The starting design was a 119-residue nanobody that laid all three CDR loops across a largely helical face of its target, a DUF3806 domain-containing protein from Streptomyces.

Target: MHPSDRDDLYAERSENLEHWVRDMESKVLYLADLLEIYPASELLEDPRLAIAYMDELYECEHIEELDDANFAKVFSVLLSFVGYYLIRKFDGHWEVDADRESPSYARYLVCLPDPHSDSEVCIDIGERVNEFLHEPVGRSFLRFLIRLEGLVAP

Starting nanobody: EVQLVESGGGLVQPGGSLRLSCAASGFTFSINFMSWVRQAPGKGLEWVSYISDYGYFINYADSVKGRFTISRDNSKNTLYLQMNSLRAEDTASYYCARHGWLSDDYEVWGQGTLVTVSS

Modelled complex:
């Protein structure tokens, strides 16, 4: 992506961040419906309800065999869930990376309070989800979440 | 009522440009993946391009790559296709379509807009 294109993307995403946040919640509600969790609001209240189900699903899934669009759909749902889960658990928030020198410039980050300082730990969830989805069959969603939690928990 | 309405088609000379728009209503546009699909006269449907809900994923058919640019504006519920360096073989009805989340099928289609590339 050309640098000036990333500046335009940053401006758009920054301006529309509140809309992004609401859409992430909407996708979690959609996930609840797919998992037949009724009422769907229960998944918003306790995202842990989905973890065992998703761990079992991703362990067996041949993600390398998905076409481009279906991979993108799996990515989009997983990004929304993981982001929501971490934010809910650690009282975090979404933000758009403002650092033009960062490889994650203009990307959505999940920022979590750092128990060891006044600053935050910000995570490129898109990058982490992409790495997880490229692991071979037998991947563990539970271990993936534990690794992410380890970035902020003692 | 769920609707997709395309516009921007017309007659253009080879090498010219057009910008297609697709106005969406009746559903949450910003969480849906969208495609442009075209149908040349007397031919089958040909996928042109898709864009994910927030643009993390974009792809094009080889026949249009480098000449066409898909984009979207979630605040305006609108999908776009910028078509440059048009060729006679791009003559087709162009449709926008909403992807299903768990299916390979497109769930909602527009009526189409005709693009004719001719001298």
């Amino acid at each position: 992506m050309h640098p000036s294109d990333r500046d335009d993307l940053y401006a758009e995403r920054s301006e529309n961040l509140e809309h992004w946040v609401r859409d992430m919640e909407s996708k979690v509600l959609y996930l609840a419906d797919l998992l037949e969790i009724y009422p769907a609001s229960e998944l918003l209240e306790d995202p842990r309800l989905a973890i065992a189900y998703m761990d079992e699903l991703y362990e067996c899934e041949h993600i390398e065999e998905l076409d481009d669009a279906n991979f993108a759909k799996v990515f989009s749902v997983l990004l929304s869930f993981v982001g929501y889960y971490l934010i809910r658990k650690f009282d975090g928030h979404w933000e758009v990376d403002a650092d033009r020198e960062s490889p994650s410039y203009a990307r959505y980050l999940v920022c979590l309070p750092d128990p060891h300082s006044d600053s935050e730990v910000c995570i490129d969830i898109g990058e982490r989800v992409n790495e997880f989805l490229h692991e071979p069959v037998g991947r563990s969603f539970l271990r993936f979440l534990i690794r992410l939690e380890g970035l902020v928990a003692p | 009522e769920v609707q997709l309405v395309e516009s921007g088609g017309g007659l253009v000379q080879p090498g010219g440009s057009l910008r297609l728009s697709c106005a969406a209503s009746g559903f949450t546009f910003s969480i849906n993946f969208m495609s442009w699909v075209r149908q040349a006269p007397g031919k089958g449907l040909e996928w042109v391009s898709y864009i994910s809900d927030y643009g993390y994923f974009i792809n094009y058919a080889d026949s249009v790559k480098g000449r066409f640019t898909i984009s979207r504006d979630n605040s305006k519920n609108t999908l776009y296709l910028q078509m440059n360096s048009l060729r006679a073989e791009d003559t087709a009805s162009y449709y926008c379509a909403r992807h299903g989340w768990l299916s390979d099928d497109y769930e909602v289609w527009g009526q189409g807009t005709l693009v004719t590339v001719s001298s």

CDR1 and CDR2 met the target around Asp23, Lys27 and Ala72, while CDR3 gathered around target Lys73. Numbering is sequential along each chain, without an antibody scheme. All structures and binding outcomes were computed rather than measured.

## Candidate 1: I31V

Ile31 in CDR1 rested against target Asp23 and Lys27. With valine there, predicted affinity was lower than for the reference, meaning the best design so far. Val31 kept both partners, so the contacts did not explain the loss.

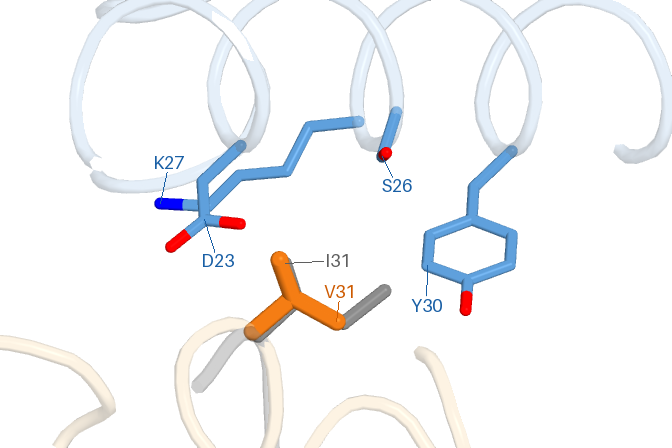
I31V beside target Asp23 and Lys27, with the old side chain gray, the new one orange and target residues blue. These views use one predicted model apiece and draw its polar contacts as dashes; some don't hold up in repeat predictions, and the text doesn't count them.

## Candidate 2: Y50V

Tyr50 in CDR2 hydrogen-bonded to target Asp68 and lay against it and Ala69. The mutation severely impaired predicted binding. Val50 made no steady contact, probably for lack of reach, and binder Phe57 traded target Phe71 and Phe75 for Asp68.

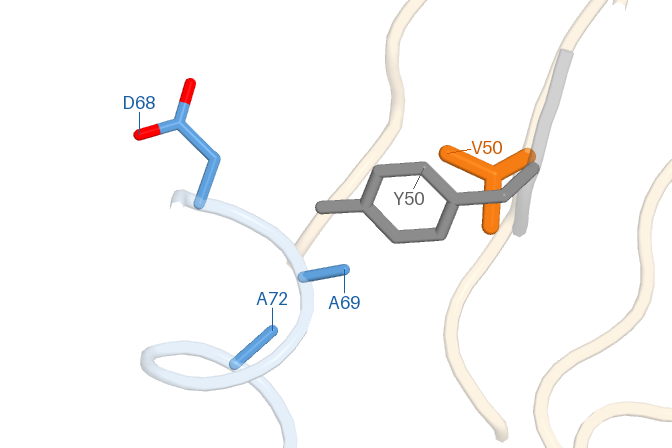
Y50V with target Asp68, Ala69 and Ala72.

## Candidate 3: S30T/Y50L

Ser30 in CDR1 hydrogen-bonded to target Asp23, as binder Tyr50 did to target Asp68. Predicted binding went sharply downward. Thr30 kept its bond, but Leu50 touched only target Ala69. Although binder Asn59 picked up a bond to Asp68, the missing tyrosine was again a plausible cause.

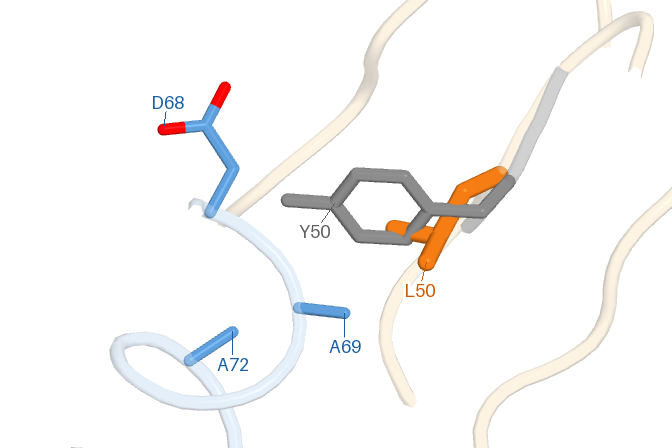
Y50L with target Asp68, Ala69 and Ala72.

## Candidate 4: N32Y/H99D

Asn32 in CDR1 had no steady partner, while His99 in CDR3 leaned on target Lys73. The modelled interaction was strongly disfavoured. The nanobody could not be placed reliably, so nothing showed whether the new carboxylate could pair with the lysine.

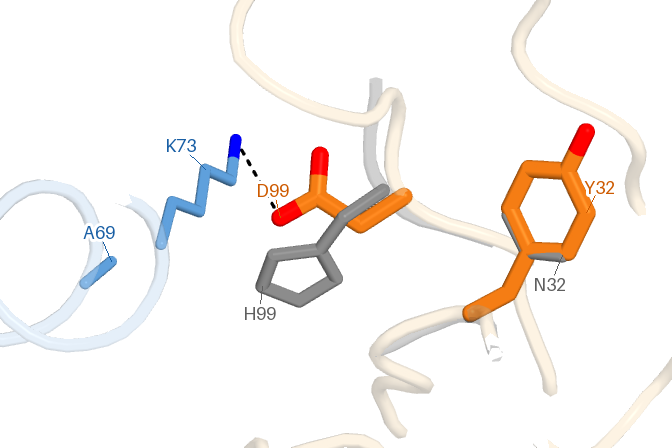
N32Y/H99D with target Ala69 and Lys73.

## Candidate 5: D53S/G100T/L102F

Asp53 in CDR2 formed a salt bridge with target Lys27 and a hydrogen bond with Ser76. In CDR3, the Gly100 backbone bonded to target Lys73, and Leu102 touched target Leu34. Computed affinity fell steeply, and no dependable complex emerged. Losing the charge pair or crowding the loop could each have contributed.

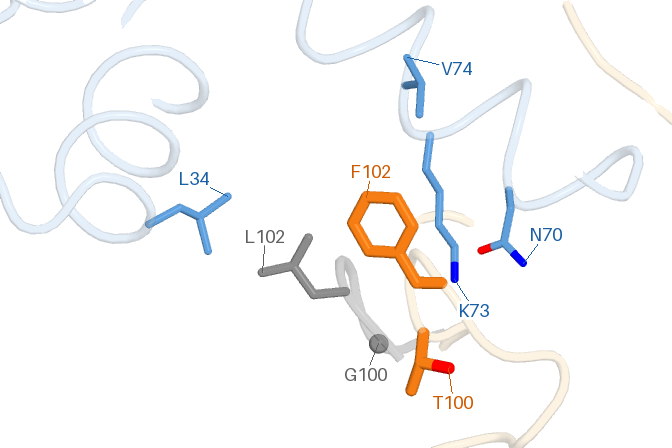
G100T and L102F laid onto the earlier design's pose, with target Leu34 and Lys73.

## Candidate 6: F57P

Phe57 in CDR2 sat on a hydrophobic patch of target Phe71, Ala72 and Phe75. Proline greatly weakened predicted binding and left the pose uncertain. It removed both the aromatic ring and a backbone NH, so packing and loop shape may both have suffered.

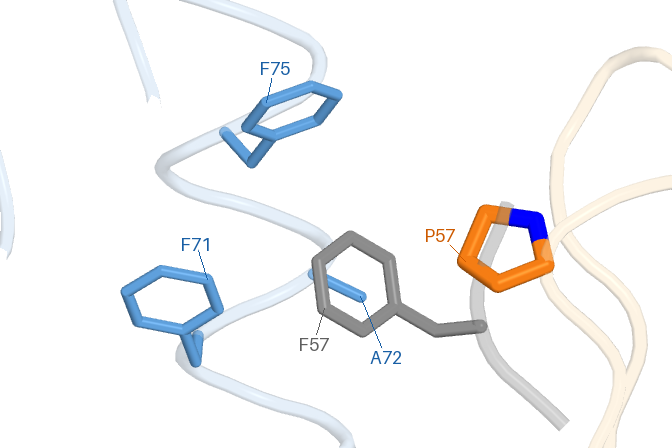
F57P with target Phe71, Ala72 and Phe75.

## Candidate 7: D53S/D104S

Binder Asp53 engaged target Lys27 and Ser76, while Asp104 in CDR3 hydrogen-bonded to target Asn70, close to the like charge of target Asp67. Predicted affinity was far below the reference, with no trustworthy pose. This second loss involving D53S suggested that the salt bridge mattered, without isolating it.

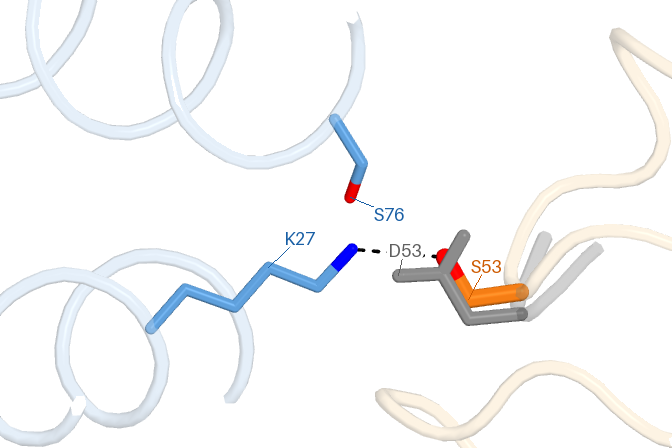
D53S with target Lys27 and Ser76.

## Candidate 8: N32Y/Y56E/D104N

Binder Asn32 lacked a partner, Tyr56 in CDR2 covered target Trp20, Phe75 and Leu79, and binder Asp104 bonded to target Asn70. The combination improved predicted binding and became the reference.

Asn104 kept that bond, added one to the backbone of target Ala69 and settled against Ala69 and Lys73. Tyr32 only grazed target Tyr30, Glu56 only grazed target Trp20, and binder Tyr54 lost its backbone bond to target Arg13. A neutral amide at 104 plausibly eased repulsion from target Asp67, but no single mutation could be credited.

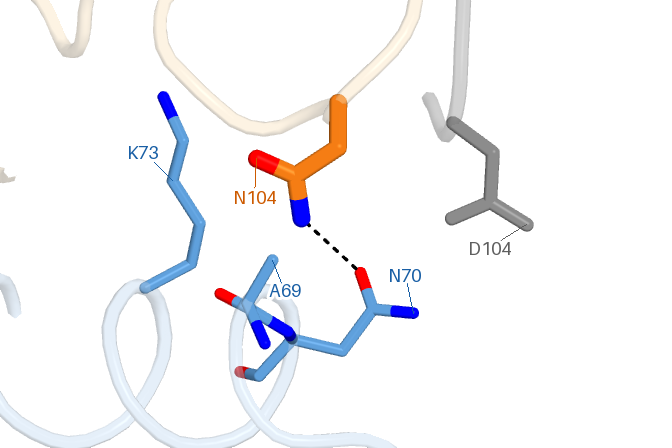
D104N with target Ala69, Asn70 and Lys73.

## Candidate 9: S30I/D53T/N104E

Binder Ser30 and Asp53 paired with target Asp23 and Lys27 respectively, and binder Asn104 met target Ala69, Asn70 and Lys73. Predicted binding dropped a long way, and the placement became unreliable. Removing the salt bridge and restoring a negative charge at 104 were both reasonable suspects.

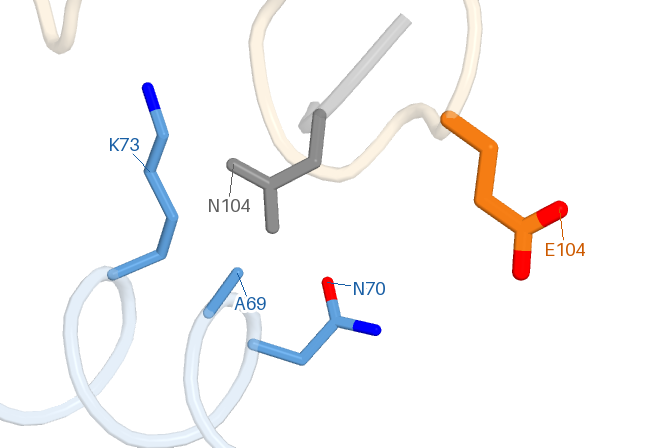
N104E laid onto the earlier design's pose, with target Ala69, Asn70 and Lys73.

## Candidate 10: Y54L

Tyr54 in CDR2 lay against target Trp20 and Asp23 and hydrogen-bonded to the latter. With leucine, the modelled interaction was heavily disfavoured, and no clear pose remained. Hydrophobic bulk alone apparently could not replace a ring bearing a hydroxyl.

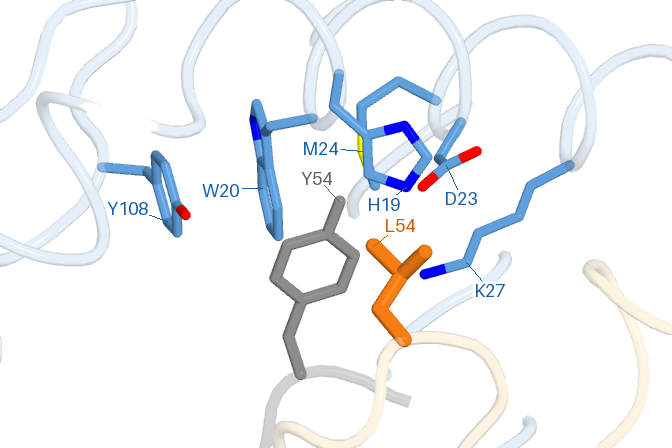
Y54L with target His19, Trp20 and Asp23.

## Candidate 11: F33L

Phe33 in CDR1 pressed on target Ala72, Lys73 and Ser76. Computed affinity went down. Leu33 touched target Ala69 in place of Ser76, and binder Tyr50 lost its bond to target Asp68, suggesting that the flat ring fitted this helix better.

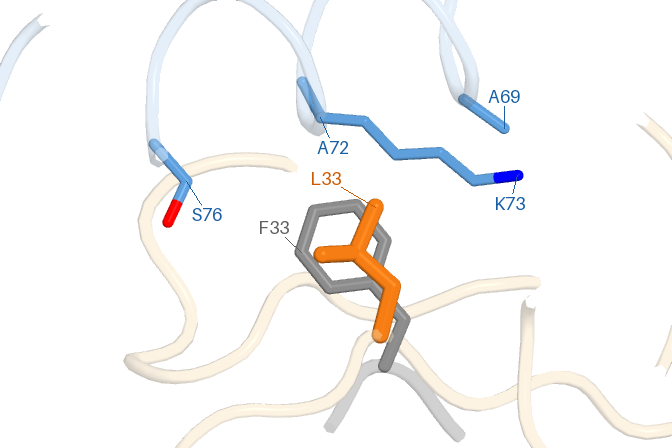
F33L with target Ala69, Ala72, Lys73 and Ser76.

## Candidate 12: Y54G/L102F

Binder Tyr54 contacted target Trp20 and Asp23, and binder Leu102 had started out against target Leu34. The pair greatly weakened predicted binding, leaving the complex unresolved. Losing the tyrosine may have been enough, so the effect of Phe102 remained unknown.

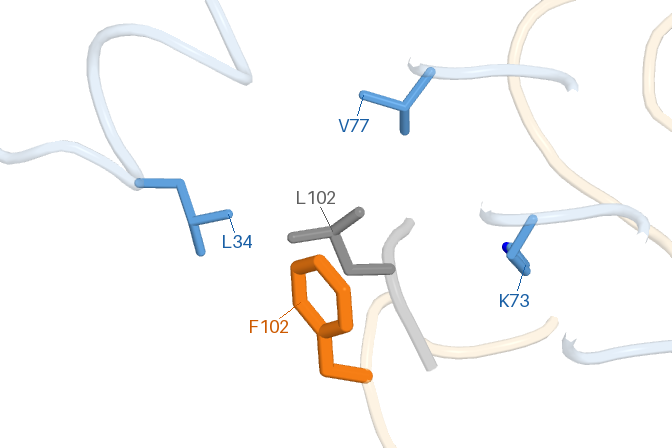
L102F laid onto the earlier design's pose, with target Leu34, Lys73 and Val77.

## Candidate 13: Y54P

Proline replaced the same binder tyrosine beside target Trp20 and Asp23. Predicted affinity was far lower than for the reference, without a reliable pose. The missing ring and hydroxyl were the likely cause, perhaps compounded by backbone strain.

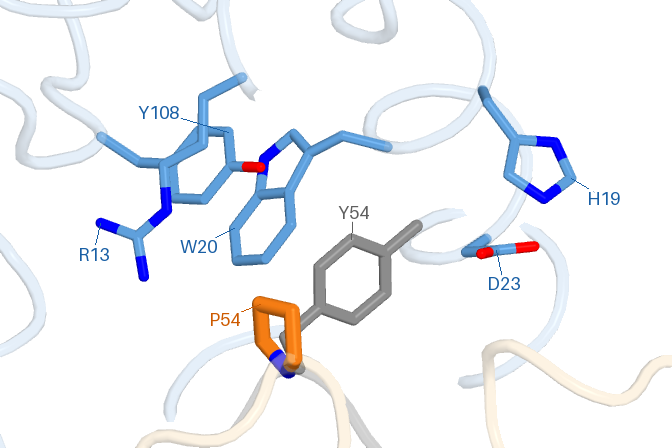
Y54P laid onto the earlier design's pose, with target Trp20, Asp23 and Tyr108.

## Candidate 14: Y32F/Y54M/N104D

Binder Tyr32 brushed target Tyr30, Tyr54 engaged target Trp20 and Asp23, and Asn104 met target Ala69, Asn70 and Lys73. These mutations badly impaired predicted binding. Phe32 packed against Tyr30, but Met54 retained only Trp20 and Asp104 only Asn70. Binder Phe33, Tyr50 and Phe57 each lost a contact too. The missing hydrogen bonds probably outweighed the added packing.

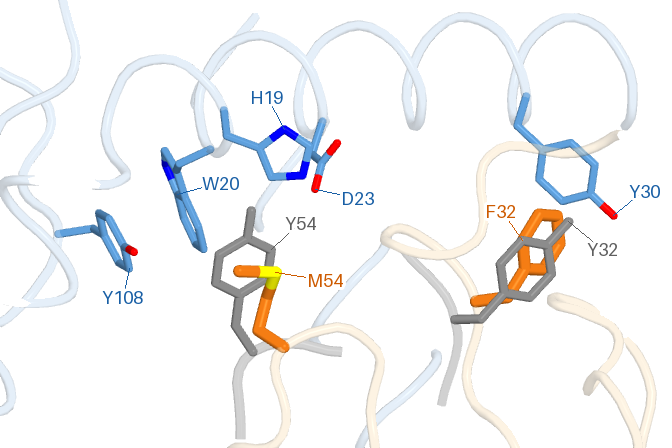
Y32F and Y54M with target Trp20, Asp23 and Tyr30.

## Candidate 15: S30G/I31V

Binder Ser30 bonded to target Asp23, and binder Ile31 rested on target Asp23, Lys27 and Tyr30. The modelled interaction was favoured, and this became the reference.

Gly30 only skimmed Asp23, while Val31 kept all three partners. Binder Tyr32 gained packing and a hydrogen bond with target Tyr30, and binder Tyr54 bonded to the backbone of target His19. Against that, binder Tyr50 and Leu102 lost target Asp68 and Leu34 respectively. Glycine may have let CDR1 resettle. Since I31V alone had been unfavourable, the gain presumably depended on Gly30 or on the mutations already carried forward.

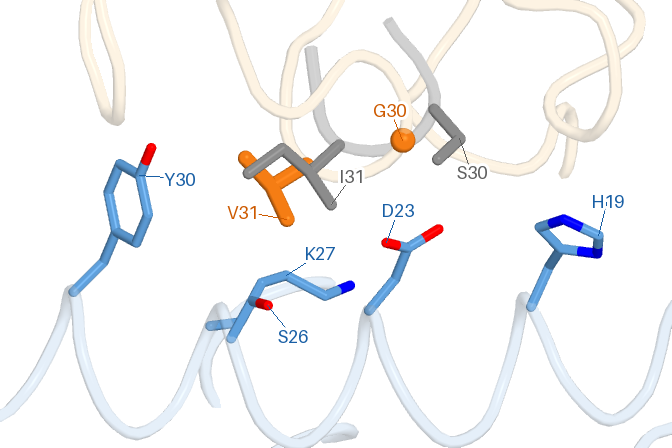
S30G/I31V with target Asp23, Lys27 and Tyr30.

## Candidate 16: E56L

Binder Glu56 lightly touched target Arg13, Trp20, Phe75, Leu79 and Tyr108. Leucine improved predicted binding and was kept. Leu56 made similarly light contacts, apart from Tyr108. Binder Tyr50 regained its bond to target Asp68, and binder Trp101 added packing on target Lys27 and a backbone bond to Lys73, though binder Tyr32 lost its hydrogen bond. The benefit probably came from taking a charge away from a mostly hydrophobic patch.

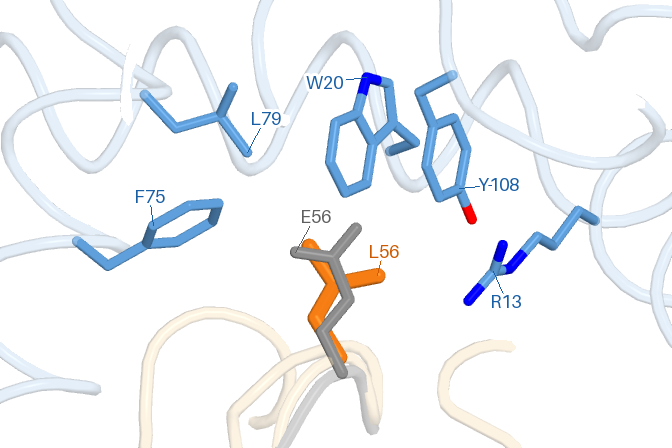
E56L with target Trp20, Phe75 and Leu79.

## The final design and the target's preferences

Candidate 16 was the best overall. It carried S30G/I31V/N32Y/Y56L/D104N and was predicted to bind far better than the start, with a confidently modelled interface.

Final nanobody: EVQLVESGGGLVQPGGSLRLSCAASGFTFGVYFMSWVRQAPGKGLEWVSYISDYGLFINYADSVKGRFTISRDNSKNTLYLQMNSLRAEDTASYYCARHGWLSNDYEVWGQGTLVTVSS

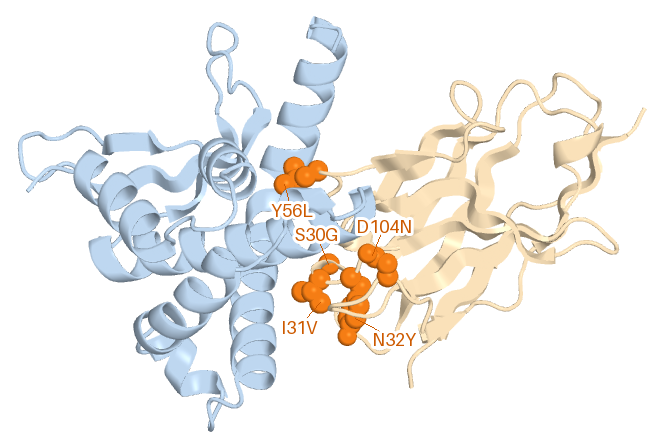
The final complex, with the target pale blue, the binder pale orange and side chains that differ from the start as orange spheres.

The predictions favoured keeping four binder aromatics: Phe33 and Phe57 on the target helix around Ala72, and Tyr50 and Tyr54, which combined packing with hydrogen bonds to target Asp68 and Asp23. They also favoured an acid at binder position 53 opposite target Lys27, although it was never changed alone. In CDR3, the backbones of Gly100, Trp101 and Ser103 bonded to target Lys73, and the Trp101 side chain, never mutated, supplied broad packing.

Around that core, the predictions preferred leucine to glutamate at binder position 56 and, within combinations, a neutral amide at 104 and Gly30, Val31 and Tyr32 in CDR1. They argued against aliphatic residues or proline in place of the four aromatics and, more tentatively, against a negative charge near target Asp67.